The target is a permease from Enterobacteriaceae, possibly just one domain of it.

Target sequence: MKPLSESTLSQQQTEQQRIADEQARLDTCRKALESLKEVKPKQADKLGNEFTALLSAASQYNSVRSKVAEPTKQGIDSMYQFKSIKLCADIEKELIDSLVKRGENVQP

Starting minibinder sequence: DEEEEAEAEFNRKLQRLRRLAARFQARYDRARAEDDDDDDDDESEEVKRTSRLLIRAQFYVLESLLFGPDRIDEFLEELESA

This is the structural model for those sequences.
Amino acid sequence: MKPLSESTLSQQQTEQQRIADEQARLDTCRKALESLKEVKPKQADKLGNEFTALLSAASQYNSVRSKVAEPTKQGIDSMYQFKSIKLCADIEKELIDSLVKRGENVQP
Amino acid sequence: DEEEEAEAEFNRKLQRLRRLAARFQARYDRARAEDDDDDDDDESEEVKRTSRLLIRAQFYVLESLLFGPDRIDEFLEELESA
């Protein structure tokens, strides 16, 4: 049976959902970093330093963004979105790795 | 004109948000330096509090940079009342 809500006409509404999903992904990322800080605080601090460097670079770009040509602006905007996704993936990977390591210490 | 004024307003609020994040960073660094010599599992309450504030502030700066001004007043109000 075909889902009634998955028509091609809903692709424009999907763009609004994509933005909401990215905001929710950042909330999940924040919670993952908070959890990592409790489990592996030294590793969380290393990832925090990477986060600070990303913020510094993005903030410098933002201060001149209005003077950048539109095609270049779109490219740099996309680059920072990608960097944030990658950093969040790194945070989540470190949290997962720490939890898996705890499971490996359990003998059958 | 009006668009330029709105962008200037956003950038002023972004600078306020970044200053809060920098302030929380400095407090976290100080609190951690006082505890880091002990190297135990029981972090001080100040380290825990400053860590949570710093992480939240950094993510609010990032969200504002990526998605613009829609939530920046909410972020400032939350962090300033923390």

All structures described here, and every gain, loss or lack of change, are computed estimates rather than measurements.

What happens when the binder takes S51E, Q58F and L65W together? The modelled interface deteriorates sharply, and no reliable pose emerges. In the parent sequence, all three sit on the binder's second helix: S51 grazes target K37, Q58 meets target F51, T52 and L55, and L65 rests against target A58 and N62. The larger side chains may not fit, but no single swap can be blamed.

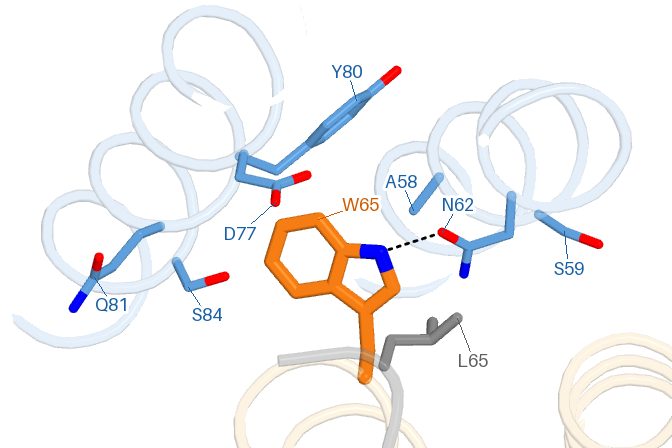
L65W near target A58, N62 and Y80, with the old side chain gray, the new one orange and target residues blue. These views use one predicted model apiece and draw its polar contacts as dashes; a bond that most other predictions lack is treated as absent in the text.

How does F59W fare? Predicted affinity decreases. Binder F59 nestles among target L26, C29, R30 and F51. Tryptophan keeps these partners, adds L33 and I91, and hydrogen-bonds to the L26 backbone, but binder Y28 loses target K37. The larger ring may nudge the binder out of place.

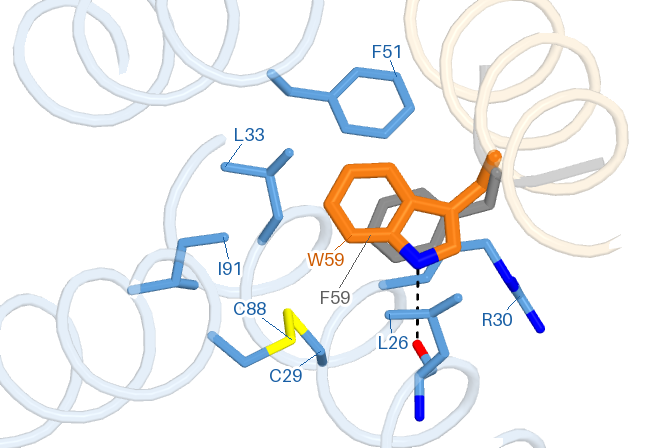
F59W among target L26, R30, L33 and F51.

What do E43K, E63A and L66W do? They weaken predicted binding. The charge reversal in the binder's loop removes E43's salt bridge to target K37, A63 only brushes target L26, and W66 keeps target Q81 but loses Y80. Any of these losses could contribute.

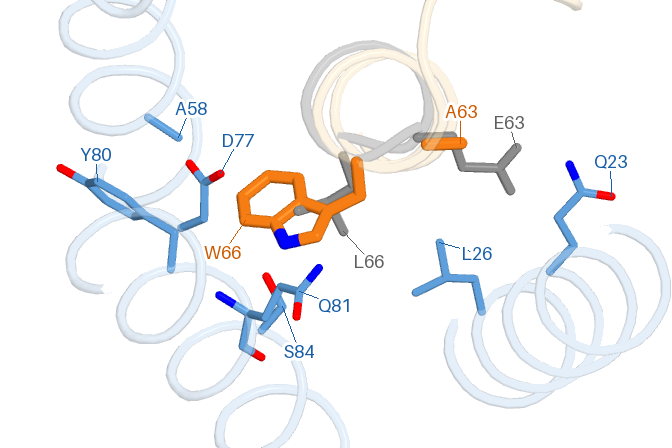
L66W and E63A near target L26, Y80 and Q81.

What is the effect of F59T? Predicted affinity decreases steeply. Threonine still touches target L26 and R30 but no longer reaches C29 or F51. A small, polar side chain probably leaves this largely hydrophobic pocket underfilled.

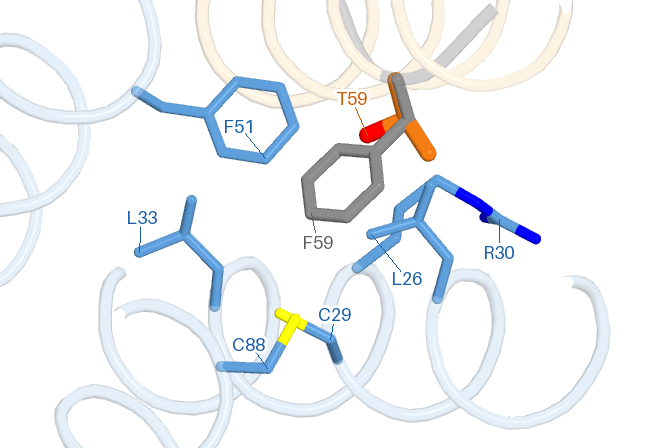
F59T beside target L26, C29, R30 and F51.

How does a design with F10L, R18Y and E63F compare? Its modelled interface deteriorates. On the binder's first helix, L10 gives up a marginal touch on target N62, and Y18 preserves the hydrogen bond to target S59. F63 adds target Q23 to its L26 contact, while binder N11 loses its bond to N62. The contacts reveal no clear culprit.

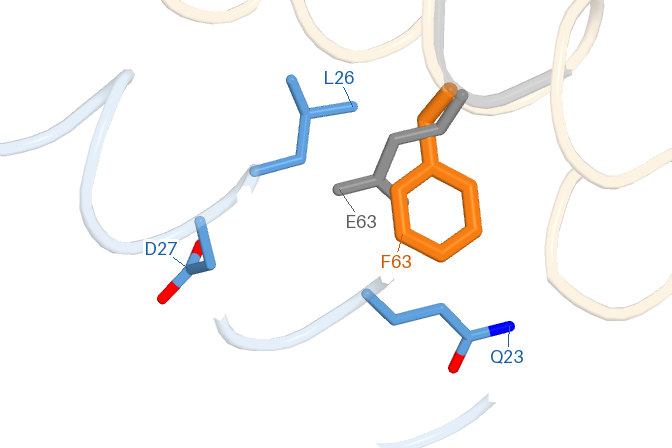
E63F beside target Q23, L26 and D27.

What follows from L66G? Predicted binding is much weaker. Binder L66 lies against target Y80 and Q81, and glycine has no side chain to do so. Glycine also tends to loosen helices, which may compound the loss.

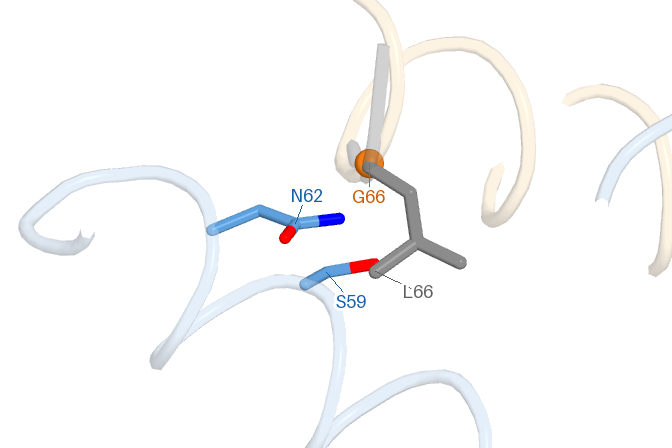
L66G, with the old binder overlaid on the new pose and target S59 and N62 shown.

What comes of E34D, Q58A and V61I? Predicted affinity decreases. Binder position 34 makes no lasting contact either way, and I61 meets target L55 as valine does. A58 retains target F51 but loses L55 and the hydrogen bond to T52, a plausible cost that this combination cannot isolate.

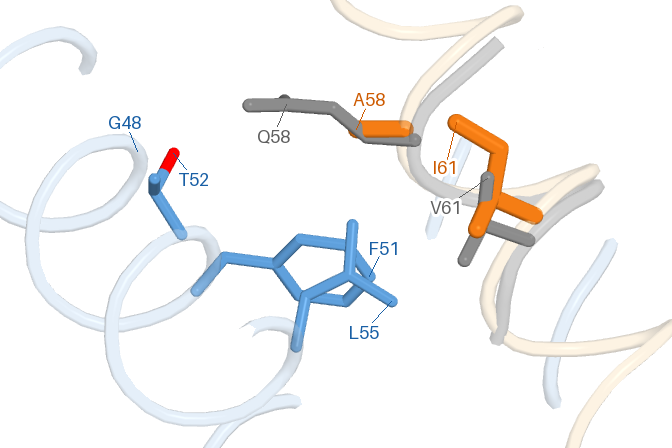
Q58A and V61I near target F51, T52 and L55.

What about Q58I alone? Predicted binding is essentially unchanged, so the parent sequence stays. Isoleucine also keeps only target F51, while binder R56 gains a salt bridge to target E34. The hydrogen bond to T52 therefore appears dispensable, at least with a sizeable hydrophobic replacement.

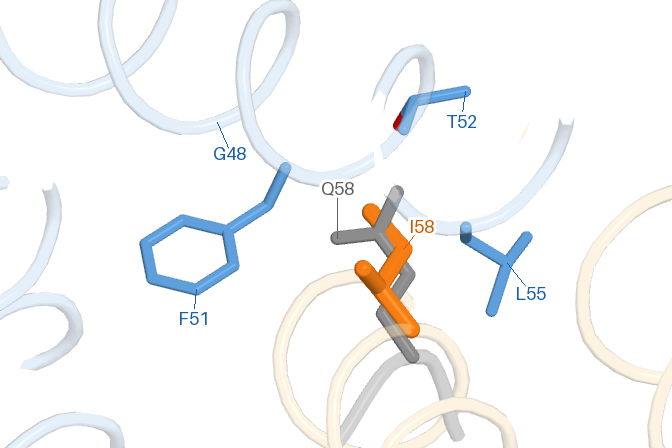
Q58I near target F51, T52 and L55.

What does F67Y do? The modelled interface improves, and this design becomes the parent sequence. Binder F67, on the second helix, lies against target E22 and L26. Tyrosine keeps both, reaches Q23 and Q81, and hydrogen-bonds to E22. A ring with a polar tip seems to suit this partly polar patch, even though binder N11 and R18 lose their hydrogen bonds.

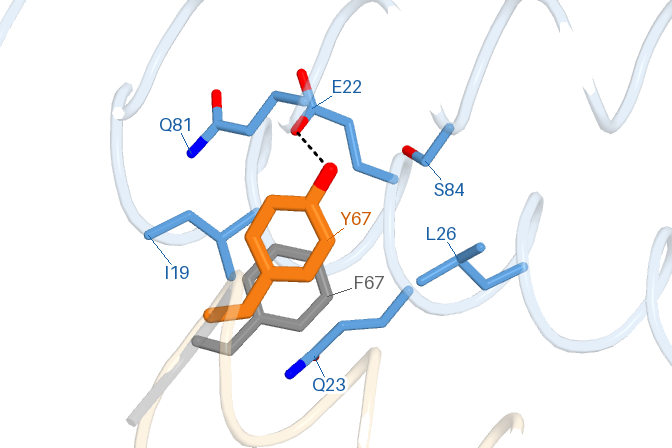
F67Y among target E22, Q23, L26 and Q81.

How does D40K affect the new parent sequence? Predicted affinity holds about steady, and the swap is not kept. Binder D40 forms a salt bridge with target K42, whereas lysine finds no stable partner. This loop pairing probably contributes little, as is common for exposed charges.

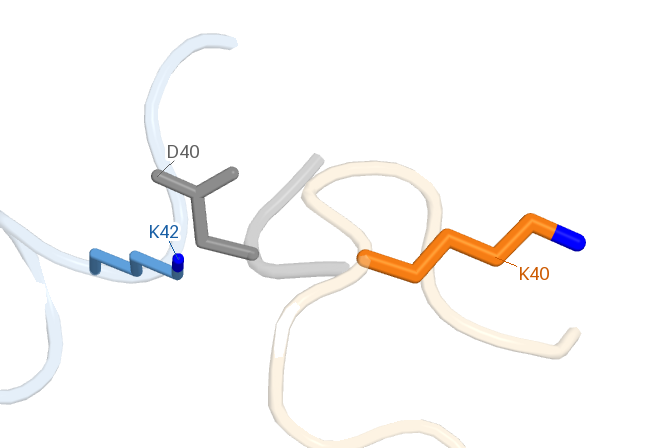
D40K near target K42.

What results from R18K, Q58E and D70S? Predicted affinity increases, and all three swaps pass into the parent sequence. K18 hydrogen-bonds to target S59, which arginine was only grazing. E58 preserves glutamine's contacts and fits more closely against target T52. In a binder loop, S70 bonds to target Q23 where aspartate had no partner. Binder Y67 loses its bond to target E22, and the gain cannot be assigned to any one swap.

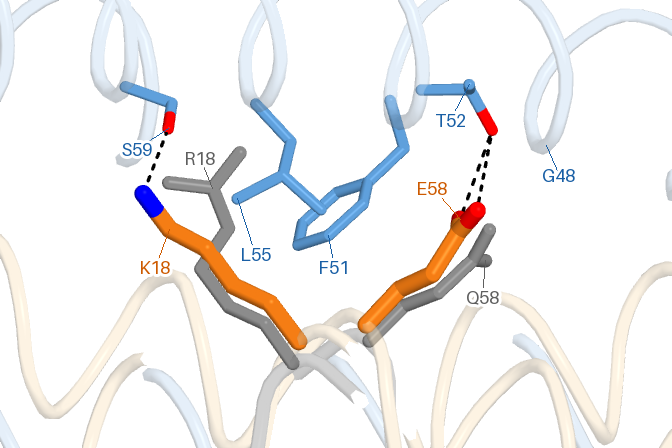
Q58E and R18K near target F51, T52, L55 and S59.

How do Y28F, I55K and F59K fare together? The modelled interface deteriorates drastically, leaving no trustworthy pose. Y28F removes the hydroxyl that bonds to target K37 and D45. Binder I55 normally covers target L33 and E34, beside the pocket holding F59. Burying lysines there is probably costly, though their effects are not separated.

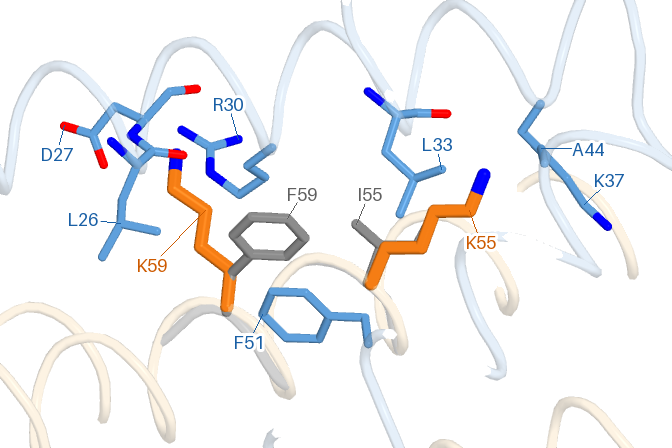
F59K and I55K, overlaid on the earlier design's pose, near target L26, R30, L33 and F51.

What happens with Y28F, D41N and Y67H? Predicted binding weakens greatly. F28 loses the hydrogen bonds to target K37 and D45, and N41 drops a faint contact with target P41. H67 keeps target E22 but loses I19, Q23, L26 and Q81. Either tyrosine, or both, could account for the decline.

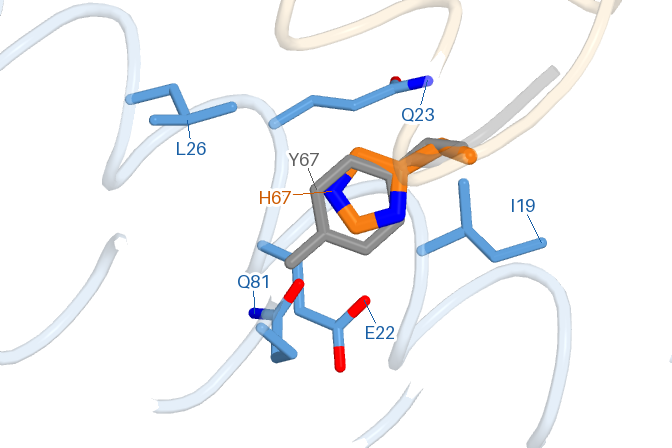
Y67H near target I19, E22, Q23, L26 and Q81.

What is the result of E63S? There is no appreciable change in predicted affinity, and the parent sequence stands. Binder E63 touches target Q23 and L26 but sits near the like charge of D27. Serine trades that packing and repulsion for a hydrogen bond to Q23, apparently an even exchange.

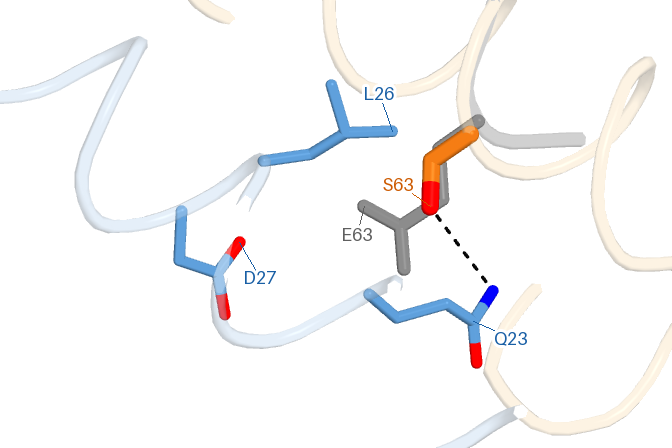
E63S beside target Q23, L26 and D27.

Where do K18R, Y60F and R71D lead? Predicted affinity decreases markedly. R18 still bonds to target S59, but F60 loses tyrosine's contact with target R30. D71 gives up arginine's contact with target Q23 and its salt bridge to D27. Binder E43 and R56 lose their salt bridges too, so the damage may be spread widely.

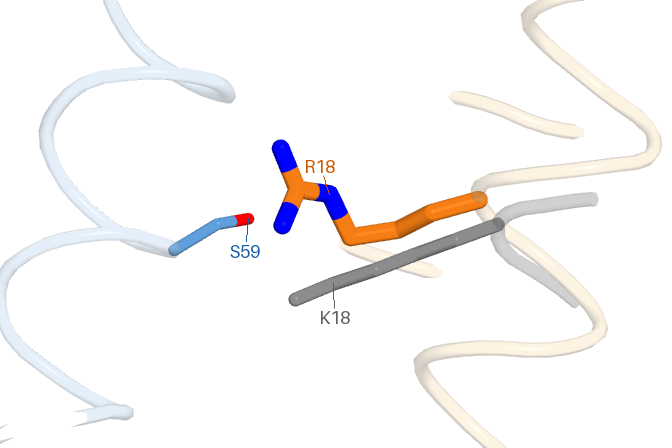
K18R beside target S59.

How does the binder respond to Y28R, E58R and F59Y? Predicted binding is far weaker. R28 loses the bonds to target K37 and D45, and binder R71 parts from target D27. R58 and Y59 keep their predecessors' partners, so contacts explain little there. Burying a hydroxyl in the hydrophobic pocket may carry a penalty.

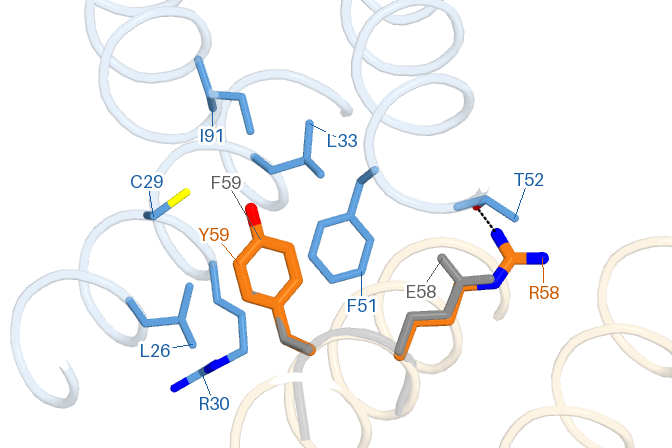
F59Y and E58R near target L26, L33, F51 and T52.

What changes with D40N, R56D and L66I? The modelled interface deteriorates. N40 loses touch with target K42. D56 turns repulsion from target R30 into a salt bridge, but trades attraction to target E34 for repulsion. I66 still meets target Y80 and Q81, though its branching suits helices less than leucine's. The cause remains unclear.

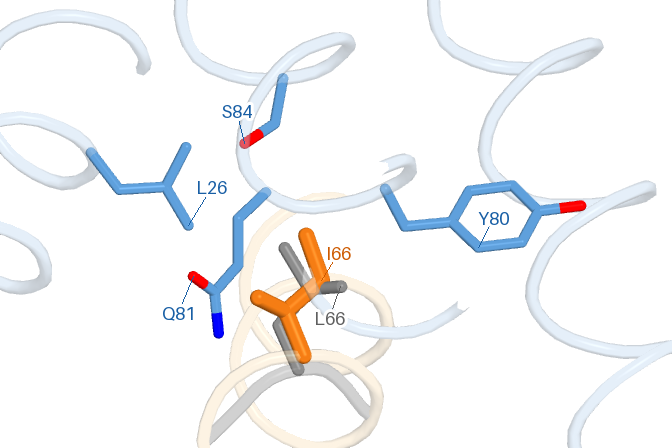
L66I beside target Y80 and Q81.

What do L14A, F59I and E63A bring? A large decrease in predicted affinity. Binder position 14 only skims target N62 either way, and A63 keeps target Q23 but loses L26. I59 holds target L26, R30 and F51 but misses C29 and L33. An underfilled pocket would echo F59T, although the other swaps may contribute.

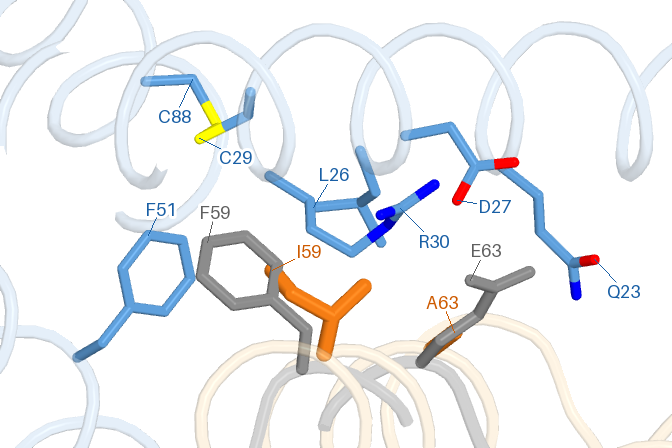
F59I and E63A near target Q23, L26, C29, R30 and F51.

The best design overall carries R18K, Q58E, F67Y and D70S. Its modelled interface is confidently placed, and its predicted binding is much stronger than that of the starting design.

Final sequence: DEEEEAEAEFNRKLQRLKRLAARFQARYDRARAEDDDDDDDDESEEVKRTSRLLIRAEFYVLESLLYGPSRIDEFLEELESA

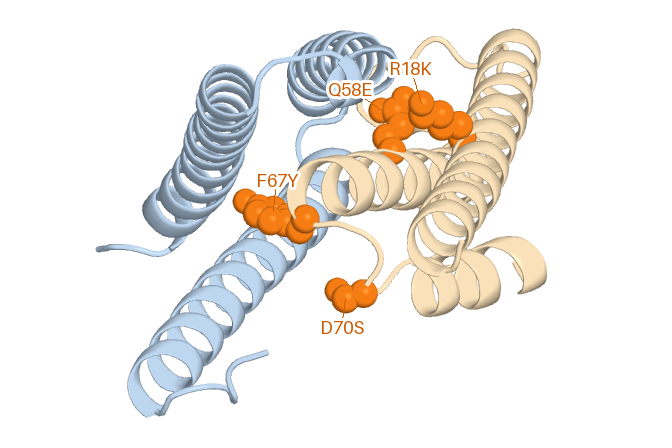
The final complex, with the target pale blue, the binder pale orange and the changed side chains as orange spheres.

For this target, the predictions favor a binder whose second helix carries most of the interface. They prefer phenylalanine at binder position 59, in the pocket of target L26, C29, R30, L33 and F51, leucine at 66 against target Y80 and Q81, and tyrosine at 67 beside target E22, Q23 and L26. Hydrophobic binder residues I55, V61, L62 and L65 extend this surface.

Around that core, the best model has polar partners: binder K18 for target S59, Y28 for K37 and D45, E58 for T52, S70 for Q23, and R71 for D27. These are never tested singly, so their individual value is less certain. Binder position 58 tolerates isoleucine, 63 serine and 40 lysine.

The predictions argue most directly against tryptophan or threonine at binder position 59 and glycine at 66. Combined swaps also suggest avoiding charges in the hydrophobic core, bulky rings at 58 and 65 together, and the loss of Y28, Y67 or R71.